Editing a nanobody against a Halorhabdus Fic family protein

The target was a Fic family protein from Halorhabdus, or possibly one domain of it. The site was a stretch of helices and adjoining loops where hydrophobic side chains mixed with charged, mostly acidic ones.

Target sequence: MDTDDDLPTVEDVHTIHDEISETYDLKYPGVRDRFADEKVKQLLEKAREYDDDFRRAAVILRKLPSLHVFEDGNKRTAYLVVVEYLDRRNLEPAKSGEVVERVMRCRKRFSVEEIAEWLEDGSIDEDRLREE

Starting nanobody: QVQLVESGGGLVQAGGSLRLSCAASRRTLISKVVAWFRQAPGKEREFVAKIIWALDHPTYGDSVKGRFTISRDNAEYLVYLQMDSLKPEDTAVYYCAASSSYNMGTRPEDYDYWGQGTQVTVSS

The two are predicted to dock like this:
């Protein structure tokens, strides 16, 4: 059973956030919640319970920003964590570019399954991507 | 064999413009972080610009900010460097580089794949 392969670690989340902090010159590059590492670990263990790479990626993408691990950059960090995970699985998100920002802003309007489908083949209900 | 190929270099007068292109032999080579570096004679390679592919987000070195633009063509798997308002100090060999990780983005050692370089010469 290949259940532990390539899933992101708490260290991966921090390493990617360091890159985001530098790239975007974040005003607040630090950790917001000193207990967040345990919450991240619990989320990653929850993701392992899914039997499909895109569903694992989707639960991380949807829920990790809401843990507020960092003062800034939580959404972009979560997206790159997911991209890194999928790459380790020899997969990639079906869509890229500006639509990614819109989906991340609206992620709570979609189920894990709907986000998984968007990651896998790009299908998503565009009416729910309204910025308002 | 050849993984990244730069093109578009040449001779241009100060104040002029050039557009460099970087092509990858496989899309996975440029799927994370892609950068341009340059090296003038007798100097170390200097960071010029980078783009995080998945986020389409550019970052620039201080000496080129406002004059250069990095961009990508997602359909053709190309990265561009548009260089405007060129100065003689921009004269260098320009290199396209790509990283297989998100570790760091501004030092040459952060990049795993390199092109052979293209010469840009800006005359006074």
């Amino acid at each position: 059973m290949d259940t532990d392969d390539d899933l992101p670690t708490v260290e991966d989340v921090h390493t990617i956030h360091d890159e985001i902090s530098e790239t975007y010159d974040l005003k607040y590059p630090g950790v917001r919640d000193r207990f967040a590492d345990e919450k991240v670990k619990q989320l990653l263990e929850k993701a392992r319970e899914y039997d499909d790479d895109f569903r694992r990626a989707a639960v991380i993408l949807r829920k990790l920003p809401s843990l507020h691990v960092f003062e800034d950059g939580n959404k972009r960090t979560a997206y790159l964590v997911v991209v890194e995970y999928l790459d380790r699985r020899n997969l990639e998100p079906a869509k890229s570019g500006e639509v990614v920002e819109r989906v991340m802003r609206c992620r709570k309007r979609f189920s894990v399954e709907e986000i998984a489908e968007w990651l896998e083949d790009g299908s998503i209900d565009e009416d729910r991507l309204r910025e308002e | 064999q050849v993984q990244l190929v730069e093109s578009g270099g040449g001779l241009v007068q100060a104040g002029g413009s050039l557009r460099l292109s970087c092509a990858a032999s496989r899309r996975t080579l440029i799927s994370k972080v892609v950068a341009w570096f340059r090296q003038a004679p007798g100097k170390e390679r200097e960071f010029v610009a980078k783009i995080i592919w998945a986020l389409d987000h550019p970052t620039y070195g201080d000496s080129v900010k406002g004059r250069f633009t990095i961009s990508r063509d997602n359909a053709e798997y190309l990265v561009y460097l548009q260089m405007d308002s060129l100065k003689p100090e921009d004269t260098a060999v320009y290199y396209c580089a790509a990283s297989s990780s998100y570790n760091m983005g501004t030092r040459p050692e952060d990049y795993d794949y390199w092109g052979q370089g293209t010469q840009v010469t800006v005359s006074s």

All structures and binding changes here were computed, not measured. Numbering runs sequentially along each chain and follows no antibody scheme. Each variant was made from, and compared with, the best design so far, called the incumbent. Edited residues always belong to the nanobody, and the residues they touch belong to the target.

1. Two CDR2 edits put tyrosine in place of His57, which lay against target Thr23 and Tyr24, and glutamine in place of Thr59, which grazed Thr23. Predicted affinity worsened. The variant could not be placed reliably, so its contacts offered no explanation.

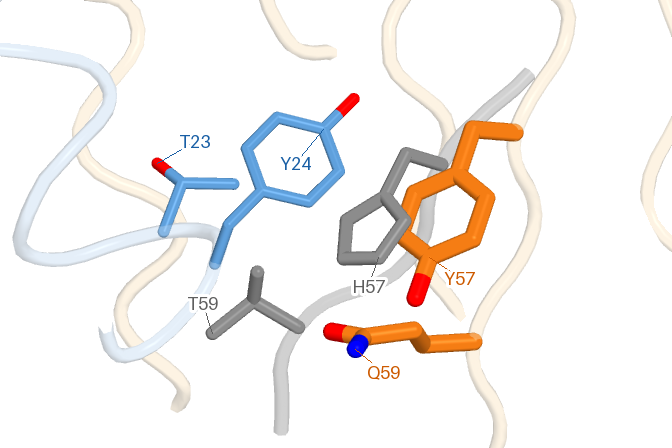
Tyrosine in place of His57 and glutamine in place of Thr59, with old side chains gray, new ones orange, and target Thr23 and Tyr24 blue. Only one of the repeated predictions is pictured each time, with dashes for its possible hydrogen bonds; the discussion ignores those that don't recur across predictions.

2. This variant had tyrosine in place of Arg27, methionine in place of Leu55, aspartate in place of His57 and histidine in place of Tyr102. Arg27 in CDR1 had salt-bridged Glu92, while the others covered Ile16, Glu19, Thr23, Tyr24, Tyr79 and Leu80. It was a worse predicted binder than the incumbent. Its pose was uncertain, but losing a charge pair and some hydrophobic surface may have contributed.

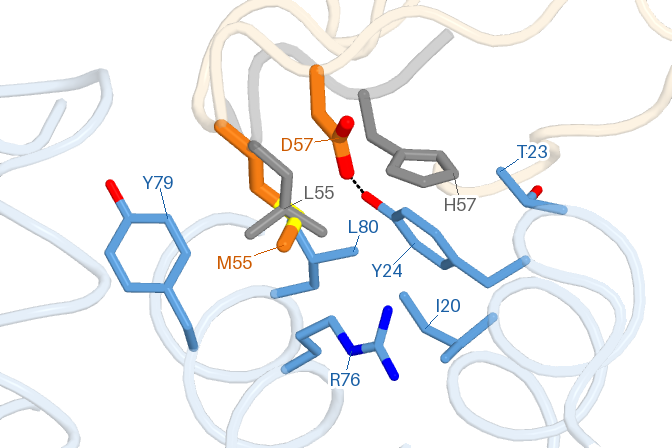
Methionine in place of Leu55 and aspartate in place of His57, near target Tyr24 and Tyr79.

3. The edits were lysine in place of Arg27, threonine in place of Ile52, serine in place of Leu55 and arginine in place of Asn103. Arg27 had paired with Glu92, Ile52 and Leu55 both met Leu80, and Asn103 brushed Glu19. When these went in, computed affinity fell. No dependable pose emerged, though smaller, polar residues at 52 and 55 would probably cover Leu80 poorly.

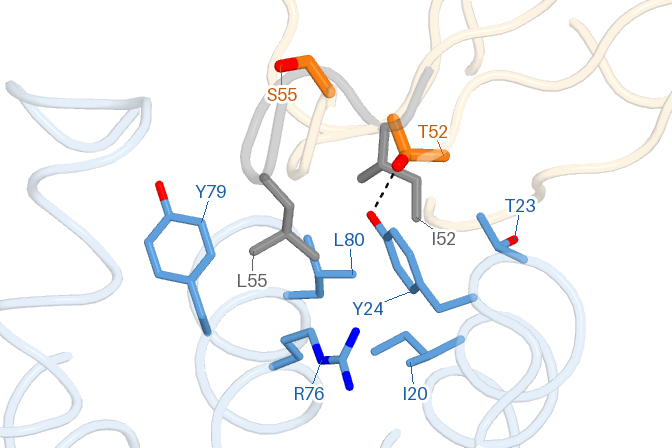
Threonine in place of Ile52 and serine in place of Leu55, near target Thr23 and Leu80.

4. Lysine in place of Arg27, the partner of Glu92, came with leucine in place of Ile52, which touched Thr23 and Leu80. After these edits, the nanobody was expected to bind about as before, and the incumbent stayed. Lys27 kept the salt bridge and Leu52 still met Leu80, suggesting that similar chemistry sufficed, although nanobody Lys50 lost its bonds to Glu19 and Thr23.

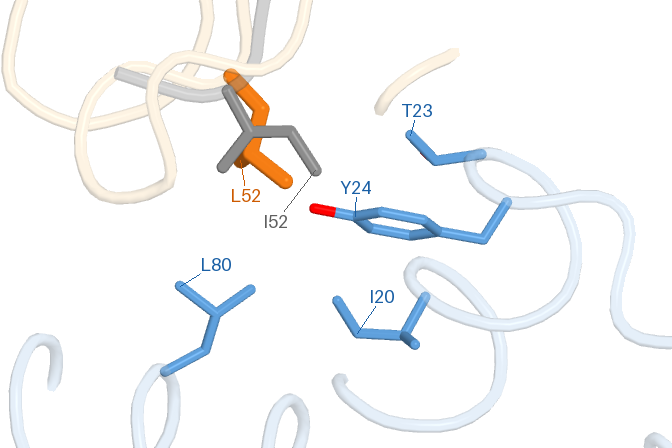
Leucine in place of Ile52, near target Thr23 and Leu80.

5. Tyrosine went in place of both Lys32, which salt-bridged Glu84 and Asp87, and Leu55, which sat among Tyr24, Tyr79 and Leu80. In terms of predicted binding, this was a step backward. The new contacts were unresolved, but neutral tyrosine could not have replaced the lysine's charge pairs.

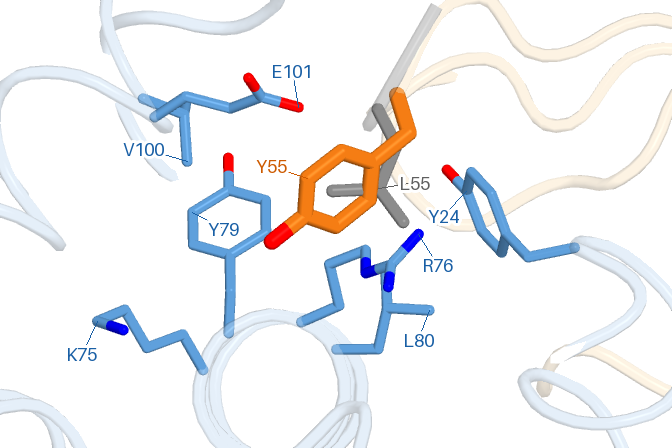
Tyrosine in place of Leu55, near target Tyr24, Tyr79 and Leu80.

6. Next came asparagine in place of Ser31, which had no lasting contact, and valine in place of Ala54, which touched Tyr79 and Val83. Predicted affinity improved, and both edits were carried forward. Asn31 only skimmed Asp87 and Glu92, while Val54 rested on Tyr79 and made a backbone-to-backbone hydrogen bond with Gly97. That bond may have helped seat CDR2, offsetting losses such as the salt bridge from nanobody Lys50 to Glu19.

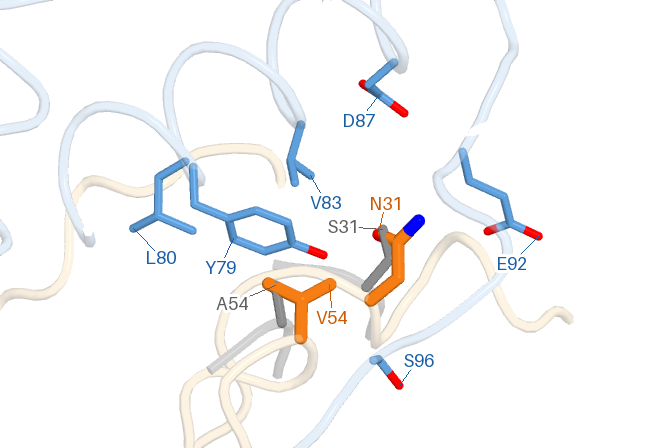
Valine in place of Ala54 and asparagine in place of Ser31, near target Tyr79, Val83 and Asp87.

7. This variant put lysine in place of Arg27, glycine in place of Lys32, glutamate in place of Asp56 and leucine in place of Gly105. Arg27 had paired with Glu92 and Lys32 with Glu84 and Asp87; Asp56 grazed Gly97 and Gly105 grazed Glu19. It was a far worse predicted binder than the incumbent, with no settled pose. Since Lys27 had been tolerated earlier, stripping the charge from position 32 was a likelier cause.

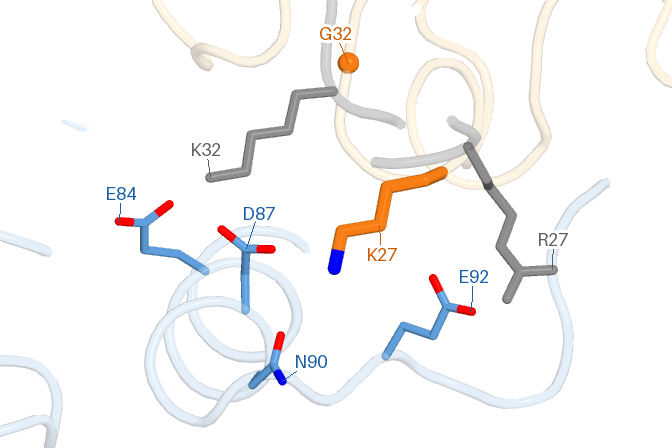
Glycine in place of Lys32 and lysine in place of Arg27, near target Glu84, Asp87 and Glu92.

8. Methionine went in place of Ile52, which touched Thr23, and glutamate in place of CDR3's Tyr102, which lay on Leu80 and Val83. With these in the nanobody, modelled affinity fell sharply. The pose was unreliable, but an acid at 102 may have been repelled by nearby target Glu84.

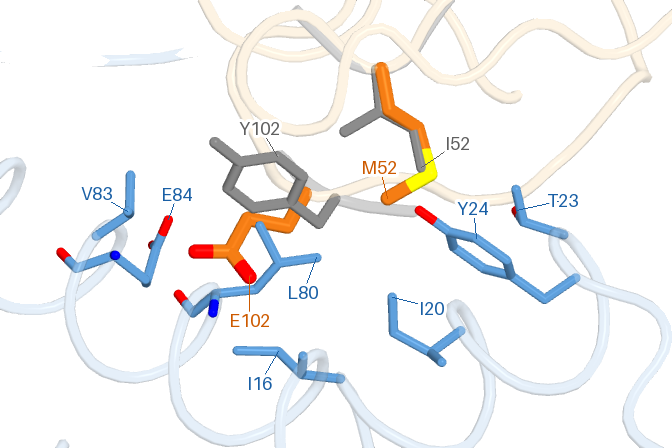
Glutamate in place of Tyr102 and methionine in place of Ile52, overlaid on the earlier pose near target Thr23, Leu80 and Glu84.

9. The edits were tyrosine in place of Asn31, phenylalanine in place of Leu55, tyrosine in place of His57 and lysine in place of Tyr102. Asn31 had skimmed Asp87 and Glu92, and the others covered Tyr24, Tyr79, Leu80 and Val83. Afterward the nanobody was expected to bind far tighter, and it became the incumbent. Phe55 nestled against Arg76, Tyr79, Leu80 and Val100, Tyr57 against Thr23 and Tyr24, and Tyr31 against Glu92. Lys102 ran along Thr15, Ile16 and Glu84 and salt-bridged Asp12, despite the like charge of target Arg88 nearby. Fuller aromatic packing and the new charge pair plausibly helped, though no edit was tested alone.

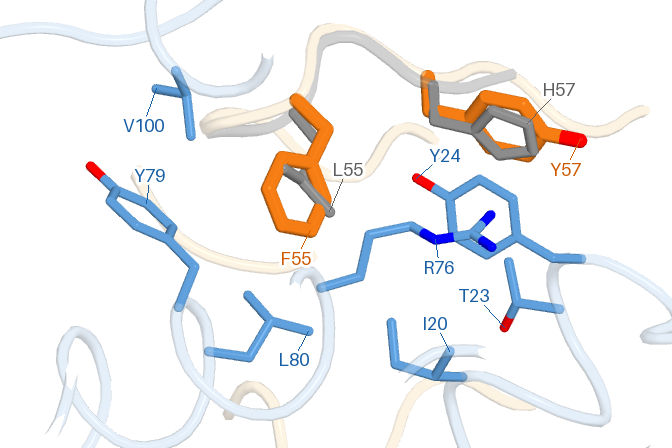
Phenylalanine in place of Leu55 and tyrosine in place of His57, near target Tyr24, Arg76 and Tyr79.

10. Tryptophan went in place of Phe55, from the patch around Tyr79, and lysine in place of Met104, which touched Glu19, Ile20 and Leu80. For predicted binding, this was a long step backward. No trustworthy pose resulted; tryptophan may have been too bulky, or lysine's charge unwelcome beside Ile20 and Leu80.

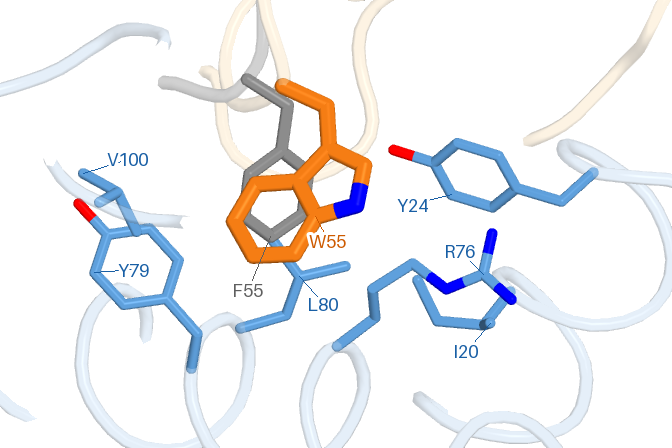
Tryptophan in place of Phe55, near target Arg76, Tyr79 and Val100.

11. This variant had arginine in place of Lys50, tyrosine in place of Phe55, phenylalanine in place of Asn103 and asparagine in place of Gly105. Lys50 had hydrogen-bonded to Thr23, Phe55 filled the Tyr79 patch, and the other two brushed Glu19. Predicted affinity worsened greatly. The geometry remained unclear, but the cost of burying a hydroxyl would fit both variants carrying Tyr55.

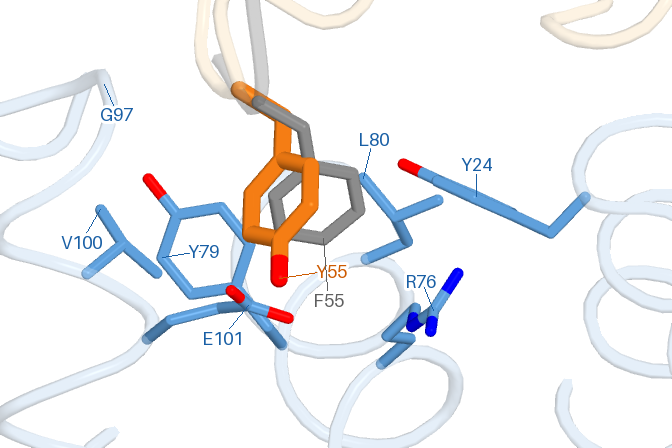
Tyrosine in place of Phe55, near target Tyr79, Leu80 and Val100.

12. Here the edits were methionine in place of Lys32, leucine in place of Val54, phenylalanine in place of Tyr57 and arginine in place of Ser101. Lys32 had paired with Asp87, Val54 met Tyr79, Val83 and Gly97, Tyr57 covered Thr23 and Tyr24, and Ser101 hydrogen-bonded to Glu84. The variant was modelled as a much worse binder than the incumbent. Without a firm pose, a lost salt bridge and crowding at 54 were only guesses.

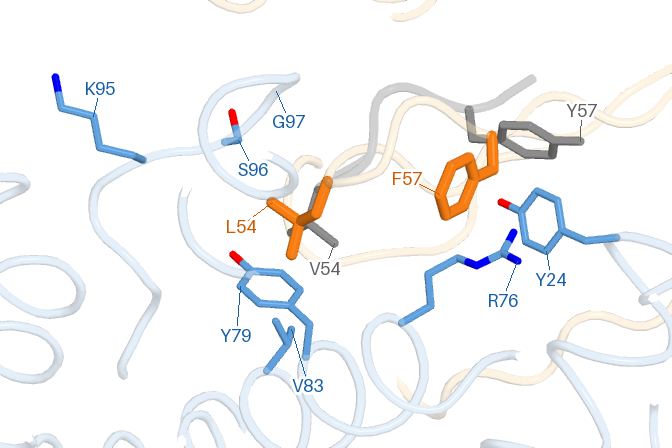
Leucine in place of Val54 and phenylalanine in place of Tyr57, near target Tyr24, Tyr79 and Val83.

13. Arginine went in place of both Lys32, the partner of Asp87, and Ser101, the partner of Glu84. When both were introduced, predicted affinity fell. Arg32 touched Leu80 and salt-bridged Glu84, while Arg101 bridged Glu84 and Asp87 but sat close to target Arg88. That repulsion, or the cost of pulling water off two large charged groups, may have outweighed the new pairings.

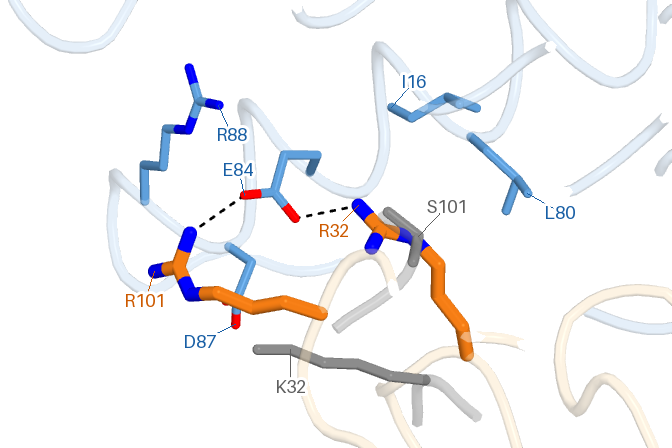
Arginine in place of Lys32 and Ser101, near target Glu84, Asp87 and Arg88.

14. This variant put tryptophan in place of Tyr31, serine in place of Ile52, glutamine in place of Trp53 and isoleucine in place of Ser101. Tyr31 had leaned on Glu92 and Ser101 bonded to Glu84; Ile52 lightly touched Thr23, Tyr24 and Leu80, and Trp53 grazed Ser96. After the edits, the nanobody was expected to bind far more loosely. It had no credible pose, and the cause could not be assigned.

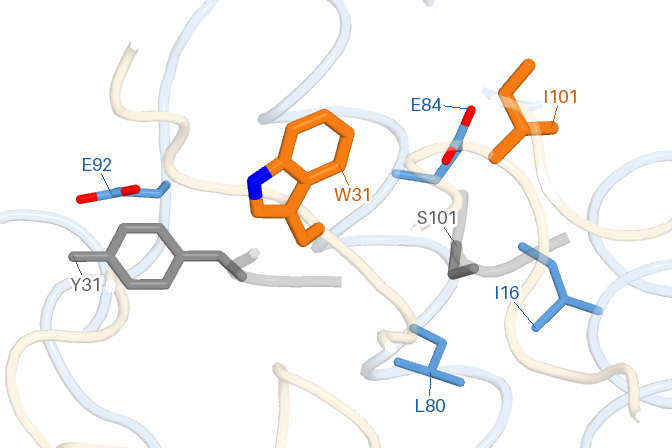
Tryptophan in place of Tyr31 and isoleucine in place of Ser101, overlaid on the earlier pose near target Glu84 and Glu92.

15. Phenylalanine went in place of Tyr31, which rested on Glu92, and valine in place of Gly105, which hardly reached Glu19. In terms of computed binding, this was a large step backward. No reliable contacts explained it, although CDR3 may have needed glycine's flexibility or small size.

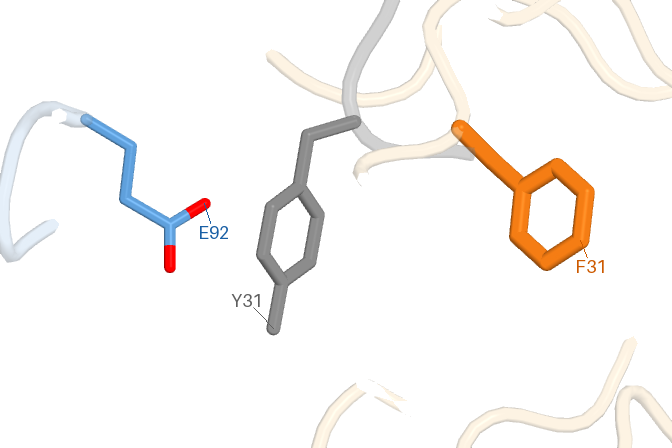
Phenylalanine in place of Tyr31, beside target Glu92.

16. The edits were tryptophan in place of Thr59, which grazed Thr23, and glutamate in place of Ser101, which hydrogen-bonded to Glu84. Predicted affinity worsened markedly. Placement was uncertain, but a carboxylate facing Glu84 and Asp87 would probably be repelled.

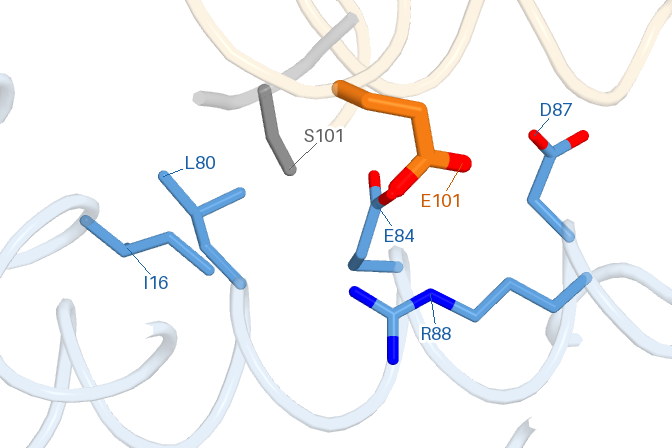
Glutamate in place of Ser101, overlaid on the earlier pose near target Glu84 and Asp87.

17. Asparagine went in place of Tyr31, which lay on Glu92, and valine in place of Ser101, which bonded to Glu84. The variant was a far better predicted binder than the incumbent and replaced it. Asn31 now fitted against Val83, Asp87 and Glu92, hydrogen-bonding to Asp87 and the backbone of Leu91. Val101 met Leu80 and Glu84, and nanobody Ile30 reached Glu92 and Pro93. Asn31 had made only faint contact earlier, so its fit probably depended on the surrounding edits.

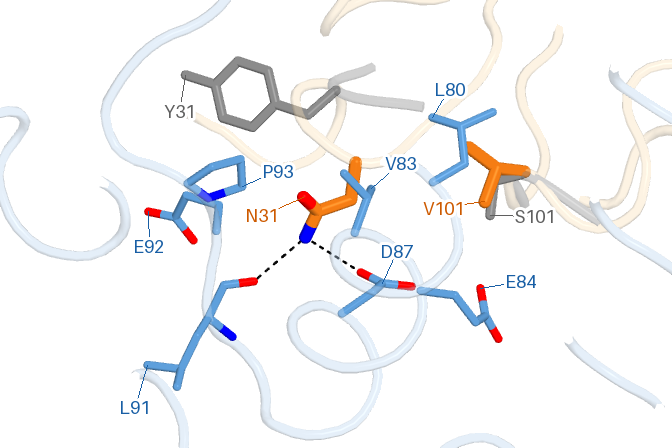
Asparagine in place of Tyr31 and valine in place of Ser101, near target Leu80, Asp87 and Leu91.

18. This variant had isoleucine in place of Asn31, proline in place of Phe55, serine in place of Asp56 and tyrosine in place of Met104. Asn31 had bonded to Asp87 and Leu91, Phe55 filled the Tyr79 patch, Asp56 brushed Gly97, and Met104 covered Glu19, Ile20 and Leu80. When these went in, predicted affinity fell steeply. No pose was convincing, but losing the asparagine's hydrogen bonds and the phenyl ring likely mattered.

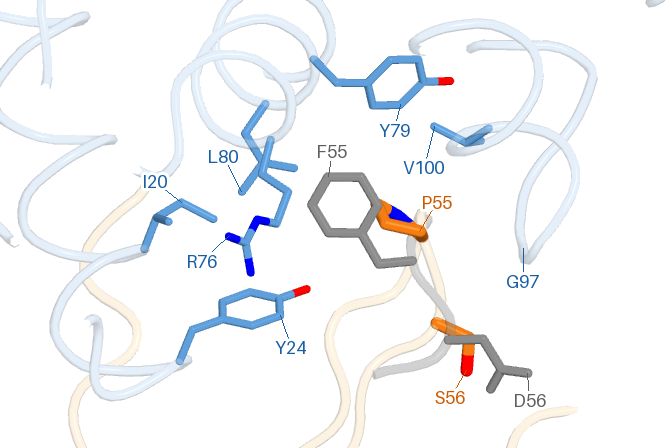
Proline in place of Phe55 and serine in place of Asp56, overlaid on the earlier pose near target Tyr79 and Gly97.

The best design overall was variant 17, predicted to bind far better than the start. It carried forward Asn31, Val54, Phe55, Tyr57, Val101 and Lys102.

Final sequence: QVQLVESGGGLVQAGGSLRLSCAASRRTLINKVVAWFRQAPGKEREFVAKIIWVFDYPTYGDSVKGRFTISRDNAEYLVYLQMDSLKPEDTAVYYCAASSVKNMGTRPEDYDYWGQGTQVTVSS

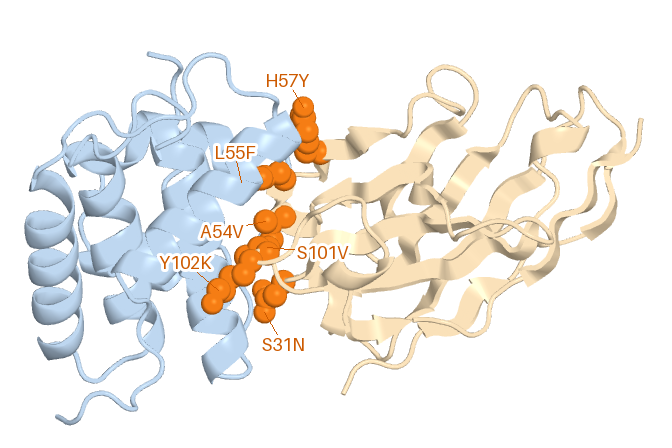
The whole final complex, with the target pale blue, the nanobody pale orange and side chains differing from the start as orange spheres.

The predictions favored well-fitted hydrophobic side chains around target Tyr79 and Leu80: phenylalanine at 55, compact valines at 54 and 101, and methionine at 104, with Tyr57 covering target Thr23 and Tyr24. Around that core they favored positive residues at 27, 32 and 102, facing target Glu92, Asp87 and Asp12 respectively. Hydrogen bonds completed the interface, running from a small amide at 31 to target Asp87 and Leu91, from Lys50 to Thr23, from the backbone at 54 to Gly97, and from framework Arg72 and Asn74 to Ser96.

They disfavored variants that removed the charge at 32, put acids at 101 or 102, paired arginines at 32 and 101, replaced Met104 or Gly105, or placed a polar or oversized residue at 55. Because every variant combined edits, these preferences for individual positions remain inferences.